The target is ClpS, a bacterial adapter protein that delivers substrates to the ATP-dependent Clp protease. The site is a helical surface where hydrophobic side chains lie alongside acidic ones.

Target sequence: MSSCTSCEVKDQTNTAQLPEWGKRYKVILLNDDVTTMDFVVMILLDVFLKSFDDAVELMFQIHYEGMGIAGVYVKEIAEAKQEQVRQLAAAAGFPLRCTLMQE

Starting nanobody: EVQLVESGGGLVQAGGSLRLSCAASGFTSNNNIMYWYRQAPGKEREWVAAITSNGGTYYADSVKGRFTISRDNSKNTVYLQMNSLKPEDTAVYYCNVLTLDADGHFVSYWGQGTQVTVSS

Backbone model:
Amino acid sequence: MSSCTSCEVKDQTNTAQLPEWGKRYKVILLNDDVTTMDFVVMILLDVFLKSFDDAVELMFQIHYEGMGIAGVYVKEIAEAKQEQVRQLAAAAGFPLRCTLMQE
Amino acid sequence: EVQLVESGGGLVQAGGSLRLSCAASGFTSNNNIMYWYRQAPGKEREWVAAITSNGGTYYADSVKGRFTISRDNSKNTVYLQMNSLKPEDTAVYYCNVLTLDADGHFVSYWGQGTQVTVSS
């Protein structure tokens, strides 16, 4: 049984040198008419670890522009963030949508 | 441990004005954001206005130019000045605060709401 222990070194973020497993995905939050703004800020603070000011600014961007990029991560981490948002939104009773888009 | 009490609602004729207050009791930190929401009968709750702890203000398109949110930190109170009221503004208005609690976690609090009725 093998697991990938070769993590990308930090100096390998140049796109021309990225291997398939180093490709990054945008985690995108979509606006809706039910999810309250306080919940979106709390998601940005707790899941995406934004500063308070950045979380508030991004929440308003999502509201006015319809969507916002909450973070950019390698595939496995982006998928984990998406699932965490889905679980928190479902527990709170909100239809907040979170999608992934390859960078 | 934060309690929010809205007041200032009532019946007013179209074109009139009302000033809503939201008094917060208990501890609020310097890092907070306060919102006004409203809910008309049979509709989803909708955001109206917000004010950040550093004084930034934000408004829904439907109320821009007519409503003004402000805060008085000495009274721990947020206000919504509503001018040029329309029948479409008829709703229960709710205050909402997102703030740090004593344990350093962000927590959201909601008030009970105050009725605003705008007659034509």

Numbering runs sequentially along each chain, not by an antibody scheme. All structures and binding effects here are computed estimates that experiments would have to confirm. Each candidate is made from, and compared with, the best design so far, called the parent. Replacements are always in the binder.

## Position 106

Does aspartate in place of Phe106 affect binding? It seems to: predicted binding weakens greatly. The CDR3 phenylalanine rests on target Leu45 and Phe52, whereas the candidate has no reliable placement. A charge probably suits this greasy patch poorly.

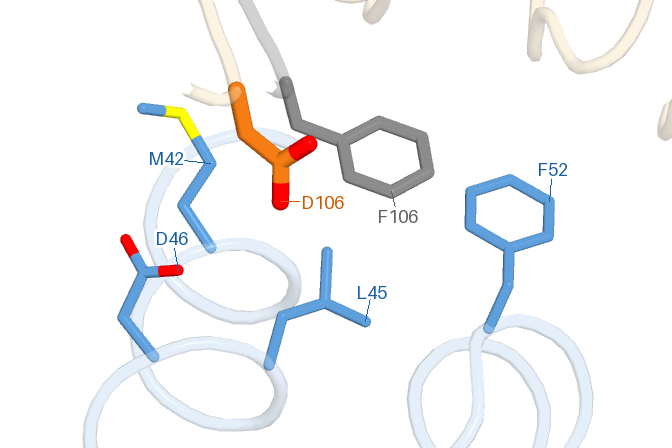
Aspartate in place of Phe106, overlaid on the parent's pose near target Leu45 and Phe52, with the old side chain gray, the new orange and target residues blue. In every panel, a dashed line is a polar contact in that particular model; the discussion ignores those that don't recur across predictions.

## Positions 52, 59 and 106

What do isoleucine in place of Thr52, leucine in place of Tyr59 and tyrosine in place of Phe106 do to affinity? They sharply reduce it in the prediction. In the parent's CDR2, Thr52 grazes target Val56 and Tyr59's backbone hydrogen-bonds to target Tyr64. The candidate finds no dependable pose, and no single replacement can be blamed.

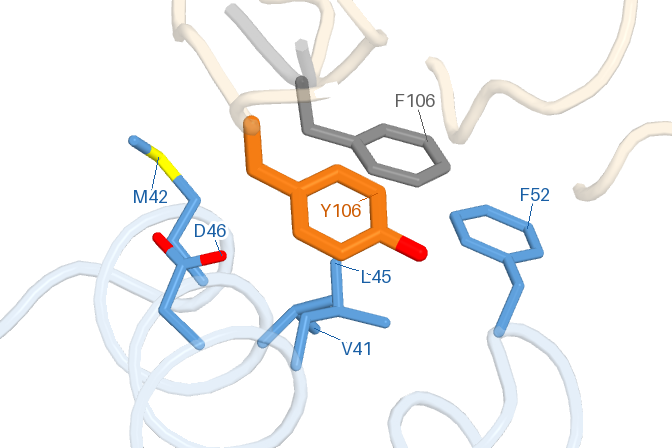
Tyrosine in place of Phe106, overlaid on the parent's pose near target Leu45 and Phe52.

## Positions 58, 96 and 106

Does the binder do better with lysine in place of Tyr58, tyrosine in place of Asn96 and isoleucine in place of Phe106? No, predicted binding is far worse. CDR2's Tyr58 lies against target Phe60, while CDR3's Asn96 skims target Asp38. Removing the rings at 58 and 106 may cost hydrophobic contact, but the new pose is too uncertain to tell.

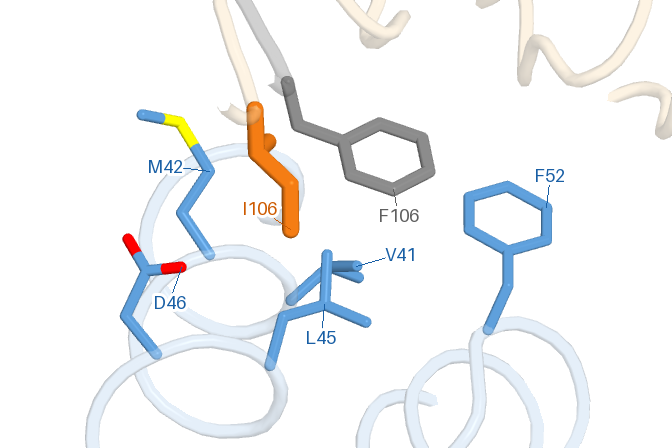
Isoleucine in place of Phe106, overlaid on the parent's pose near target Leu45 and Phe52.

## Positions 32 and 58

With serine in place of Asn32 and leucine in place of Tyr58, is the binder stronger or weaker? Much weaker, as modelled, with no trustworthy pose. CDR1's Asn32 only brushes target Phe52, so losing Tyr58's ring against target Phe60 is the likelier cause.

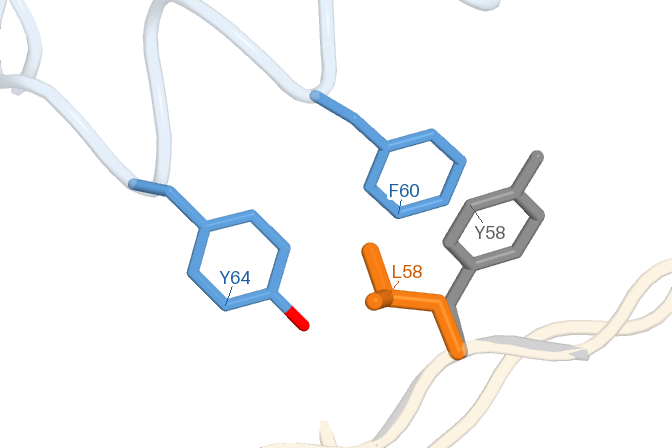
Leucine in place of Tyr58, overlaid on the parent's pose near target Phe60 and Tyr64.

## Positions 105 and 106

Are glycine in place of His105 and leucine in place of Phe106 worth trying? Probably, yes: a large gain in binding is predicted. Leu106 keeps target Leu45 and Phe52 and adds Val41 and Met42. Binder Leu100 reaches target Phe52, although binder Tyr35, Leu98 and Ser108 give up some packing. Position 105 makes no lasting contact either way. Leucine may fit the patch better, or glycine may relax CDR3. Both carry forward in the new parent.

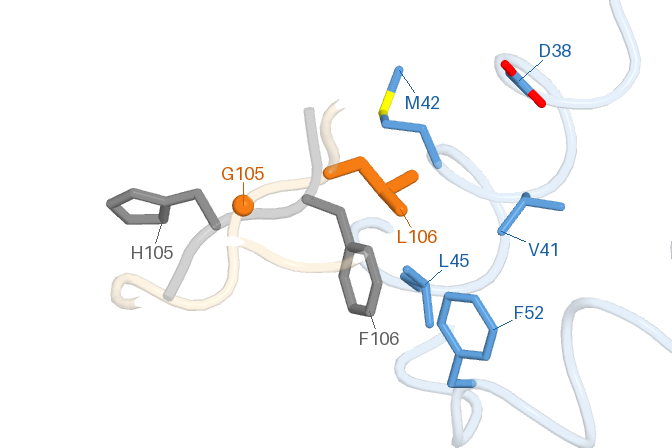
Leucine in place of Phe106 and glycine in place of His105, with target Val41, Met42, Leu45 and Phe52.

## Position 59

Does serine in place of Tyr59 affect binding? It doesn't appear to in the prediction. The hydrogen bond to target Tyr64 comes from the backbone, so it survives the change of side chain. The parent stays.

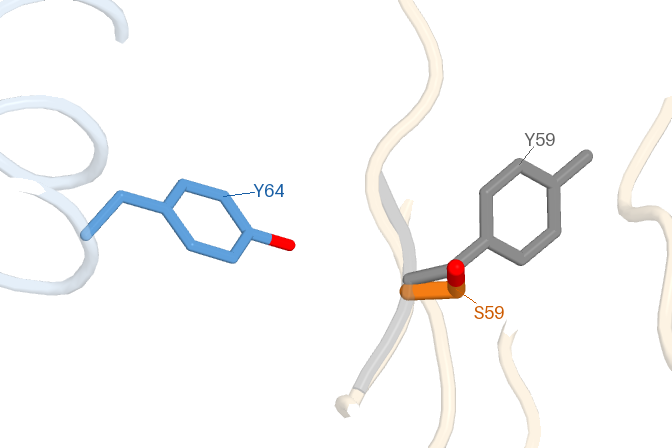
Serine in place of Tyr59, with target Tyr64.

## Position 31

What does isoleucine in place of Asn31 do to affinity? It lowers predicted affinity greatly. Either CDR1 residue leans on target Phe52, and binder Leu98 now touches that ring too. These contacts don't explain the drop.

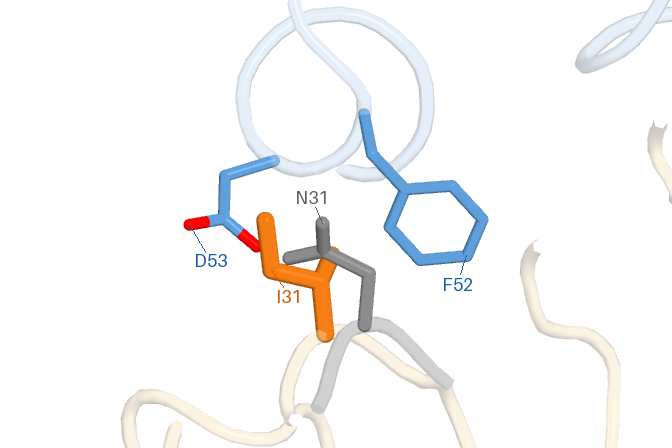
Isoleucine in place of Asn31, with target Phe52 and Asp53.

## Positions 52 and 100

Is binding better with phenylalanine in place of Thr52 and arginine in place of Leu100? No, it is predicted to be far worse. The binder adopts a different pose. Its new phenylalanine meets target Asp38, Val41, Met42 and Leu45, while Arg100 hydrogen-bonds to target His63 and leaves the target's Phe52. The new contacts apparently cannot repay losing the original arrangement.

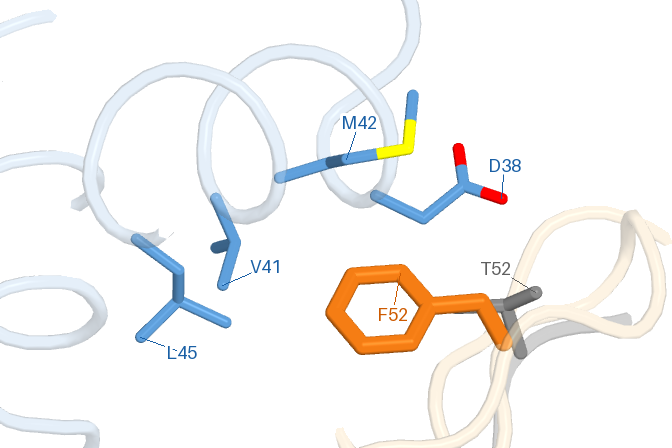
Phenylalanine in place of Thr52, with the parent overlaid on the new pose by target Asp38, Val41, Met42 and Leu45.

## Positions 33 and 98

Would tyrosine in place of Ile33 and tryptophan in place of Leu98 make a stronger or weaker binder? A far weaker one, by prediction. CDR1's Ile33 sits against target Val56, and CDR3's Leu98 against target Asp38 and Val41. The candidate has no reliable placement, perhaps because the rings crowd the interface.

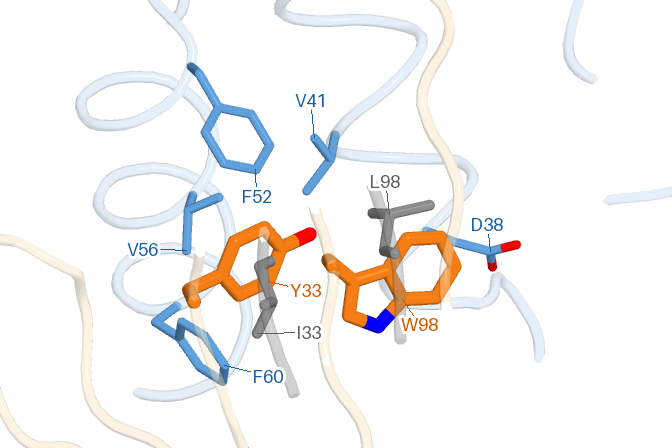
Tyrosine in place of Ile33 and tryptophan in place of Leu98, with target Asp38, Val41 and Val56.

## Positions 32 and 50

Is it worth putting leucine in place of Asn32 and isoleucine in place of Ala50? Probably not; binding is predicted to fall steeply. Tiny Ala50 in CDR2 lies against target Phe60, where there may be no room for isoleucine. With the pose uncertain, Leu32 could also be responsible.

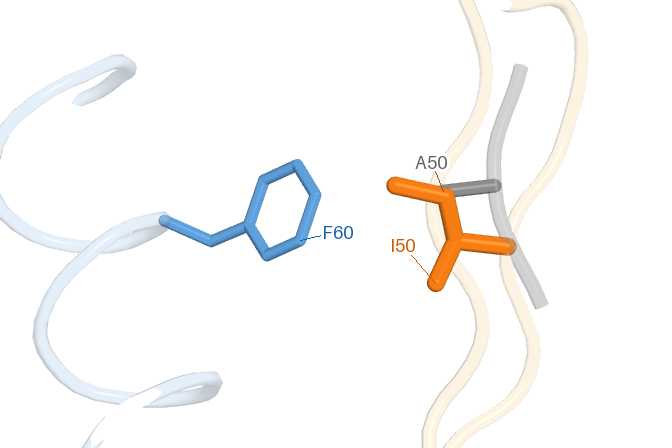
Isoleucine in place of Ala50, with target Phe60.

## Positions 58 and 106

Do phenylalanine in place of Tyr58 and valine in place of Leu106 affect binding? They seem to: modelled binding weakens greatly. Without the hydroxyl, position 58 keeps target Phe60 but loses Tyr64. The shorter Val106 keeps target Met42 but loses Val41, Leu45 and Phe52. Either loss could matter.

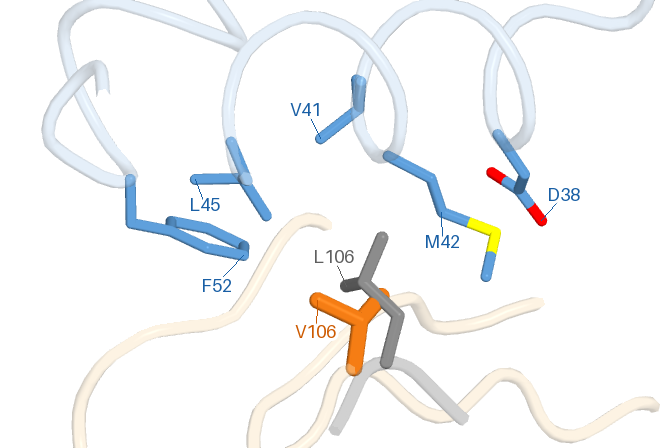
Valine in place of Leu106, with target Val41, Met42, Leu45 and Phe52.

## Position 108

What does histidine in place of Ser108 do to affinity? The computed value drops sharply. Where the CDR3 serine grazes target Asp38, histidine presses against it and forms a hydrogen bond. However, binder Tyr35 loses its own bond to Asp38, and Leu98 leaves target Asp38 and Val41. The larger residue seems to displace more useful neighbors.

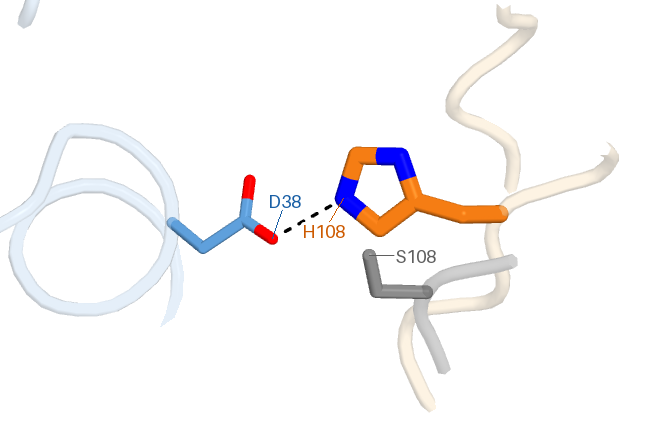
Histidine in place of Ser108, with target Asp38.

## Position 98

Does the binder hold better with arginine in place of Leu98? No, far worse in the model. Arginine forms a salt bridge with target Asp38 but abandons Val41. Binder Tyr35 loses its bond to Asp38, and framework Trp47 parts from target His63. Although Leu106 now touches Asp38, the charge pair apparently costs more than it brings.

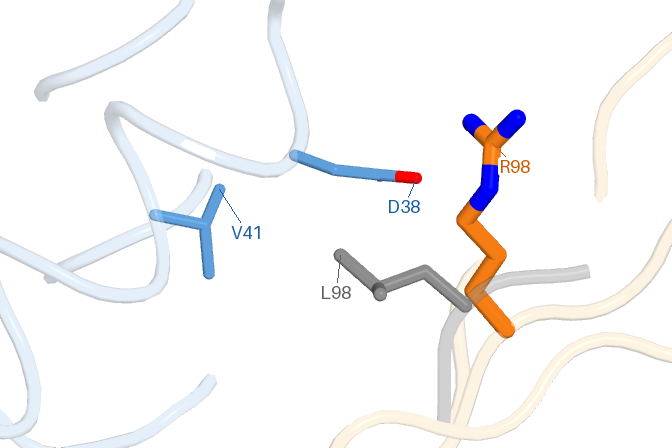
Arginine in place of Leu98, with target Asp38 and Val41.

## Position 33

With valine in place of Ile33, is the binder stronger or weaker? Stronger, as predicted. Both residues touch target Val56, so the contacts alone don't explain it. A smaller side chain may fit more comfortably, consistent with the earlier tyrosine candidate. This becomes the parent.

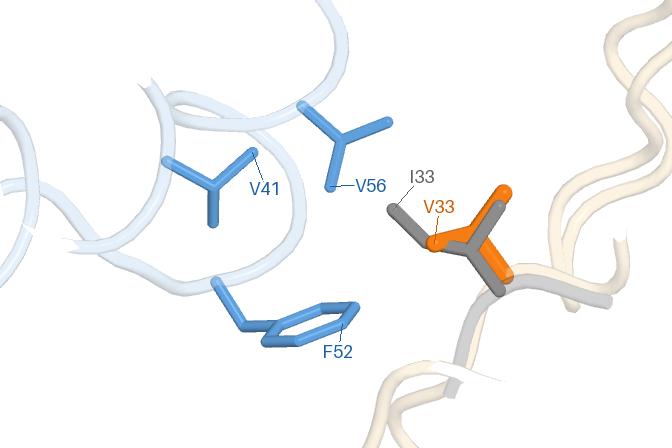
Valine in place of Ile33, with target Val41, Phe52 and Val56.

## Positions 32, 100 and 107

Are serine in place of Asn32, glutamine in place of Leu100 and tyrosine in place of Val107 worthwhile? Probably, yes: a gain in binding is predicted. Ser32 still brushes target Phe52, Gln100 still lies against it, and position 107 has no lasting contact before or after. Leu106 loses target Val41. Nothing here explains the gain or singles out a replacement, and all three pass into the new parent.

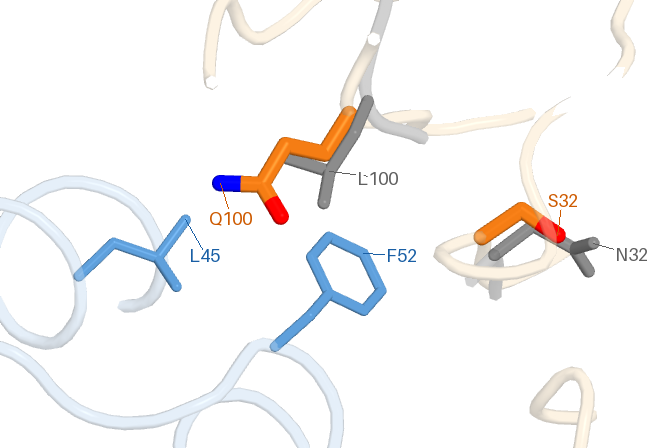
Glutamine in place of Leu100 and serine in place of Asn32, with target Leu45 and Phe52.

## Positions 54, 55 and 99

Do lysine in place of Asn54, serine in place of Gly55 and phenylalanine in place of Thr99 affect binding? Apparently not; the prediction is about the same. CDR2's Lys54 turns a glancing contact with target Asp53 into a salt bridge, while positions 55 and 99 make no steady contact. Water may compete for that charge pair. The parent stays.

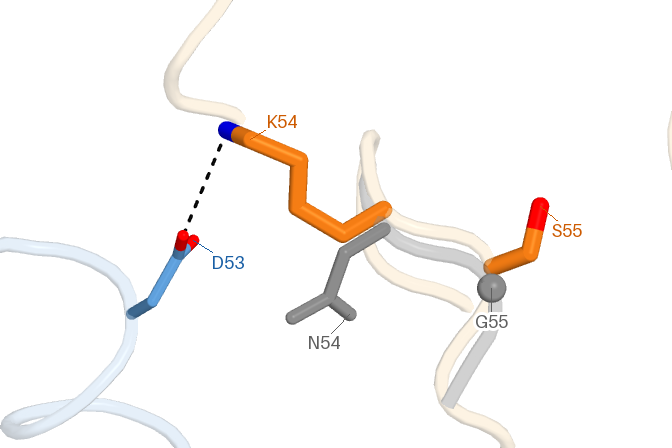
Lysine in place of Asn54 and serine in place of Gly55, with target Asp53.

## Positions 35 and 106

What do methionine in place of Tyr35 and tyrosine in place of Leu106 do to affinity? They reduce predicted affinity. Methionine in CDR1 gives up the hydrogen bond to target Asp38 and only skims Met37, Met59 and Phe60. Tyr106 keeps leucine's contacts, adds target Val41 and Asp38, and bonds to Asp38's backbone. Binder Gln100 gains target Leu45, but Leu98 loses Val41. Losing Tyr35's bond may outweigh the additions, though neither replacement is isolated.

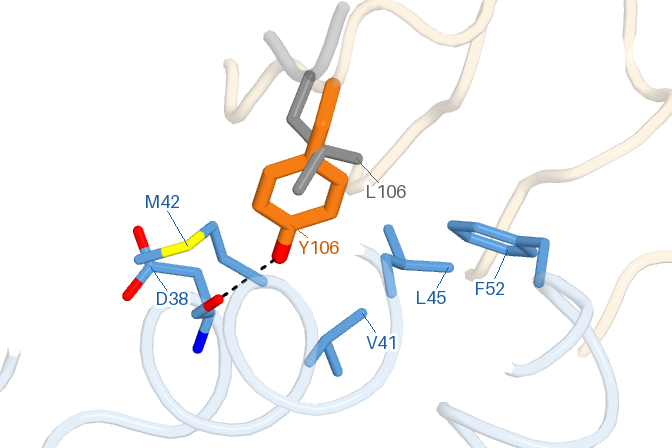
Tyrosine in place of Leu106, with target Asp38, Val41, Met42, Leu45 and Phe52.

## What the target wants

The best design carries Ser32, Val33, Gln100, Gly105, Leu106 and Tyr107. It has a confidently modelled interface and is predicted to bind far better than the starting nanobody.

Final sequence: EVQLVESGGGLVQAGGSLRLSCAASGFTSNNSVMYWYRQAPGKEREWVAAITSNGGTYYADSVKGRFTISRDNSKNTVYLQMNSLKPEDTAVYYCNVLTQDADGGLYSYWGQGTQVTVSS

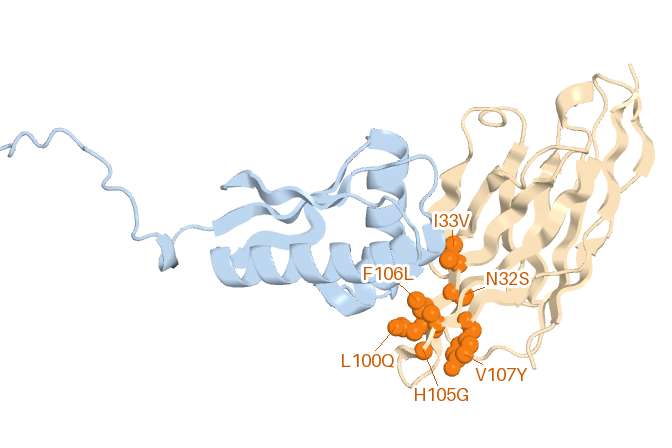
The whole final complex, with the target pale blue, the binder pale orange and side chains that differ from the start as orange spheres.

The predictions favor modest hydrophobic side chains in CDR1 and CDR3: Leu106, alongside Gly105, on target Met42, Leu45 and Phe52; Leu98 on target Asp38 and Val41; and Val33 on target Phe52 and Val56. Polar Asn31 and Gln100 also border Phe52. Around target Phe60, they favor keeping the binder's aromatic Trp47 and Tyr58 and its small Ala50. Binder Tyr35 supplies a hydrogen bond to target Asp38, while position 59 reaches target Tyr64 through its backbone and tolerates serine.

They disfavor aspartate at 106, isoleucine at 31 and, less certainly, bulk at 33, 50 and 52. They also disfavor reaching for target Asp38 with arginine at 98 or histidine at 108, where a new polar bond comes at the expense of existing contacts.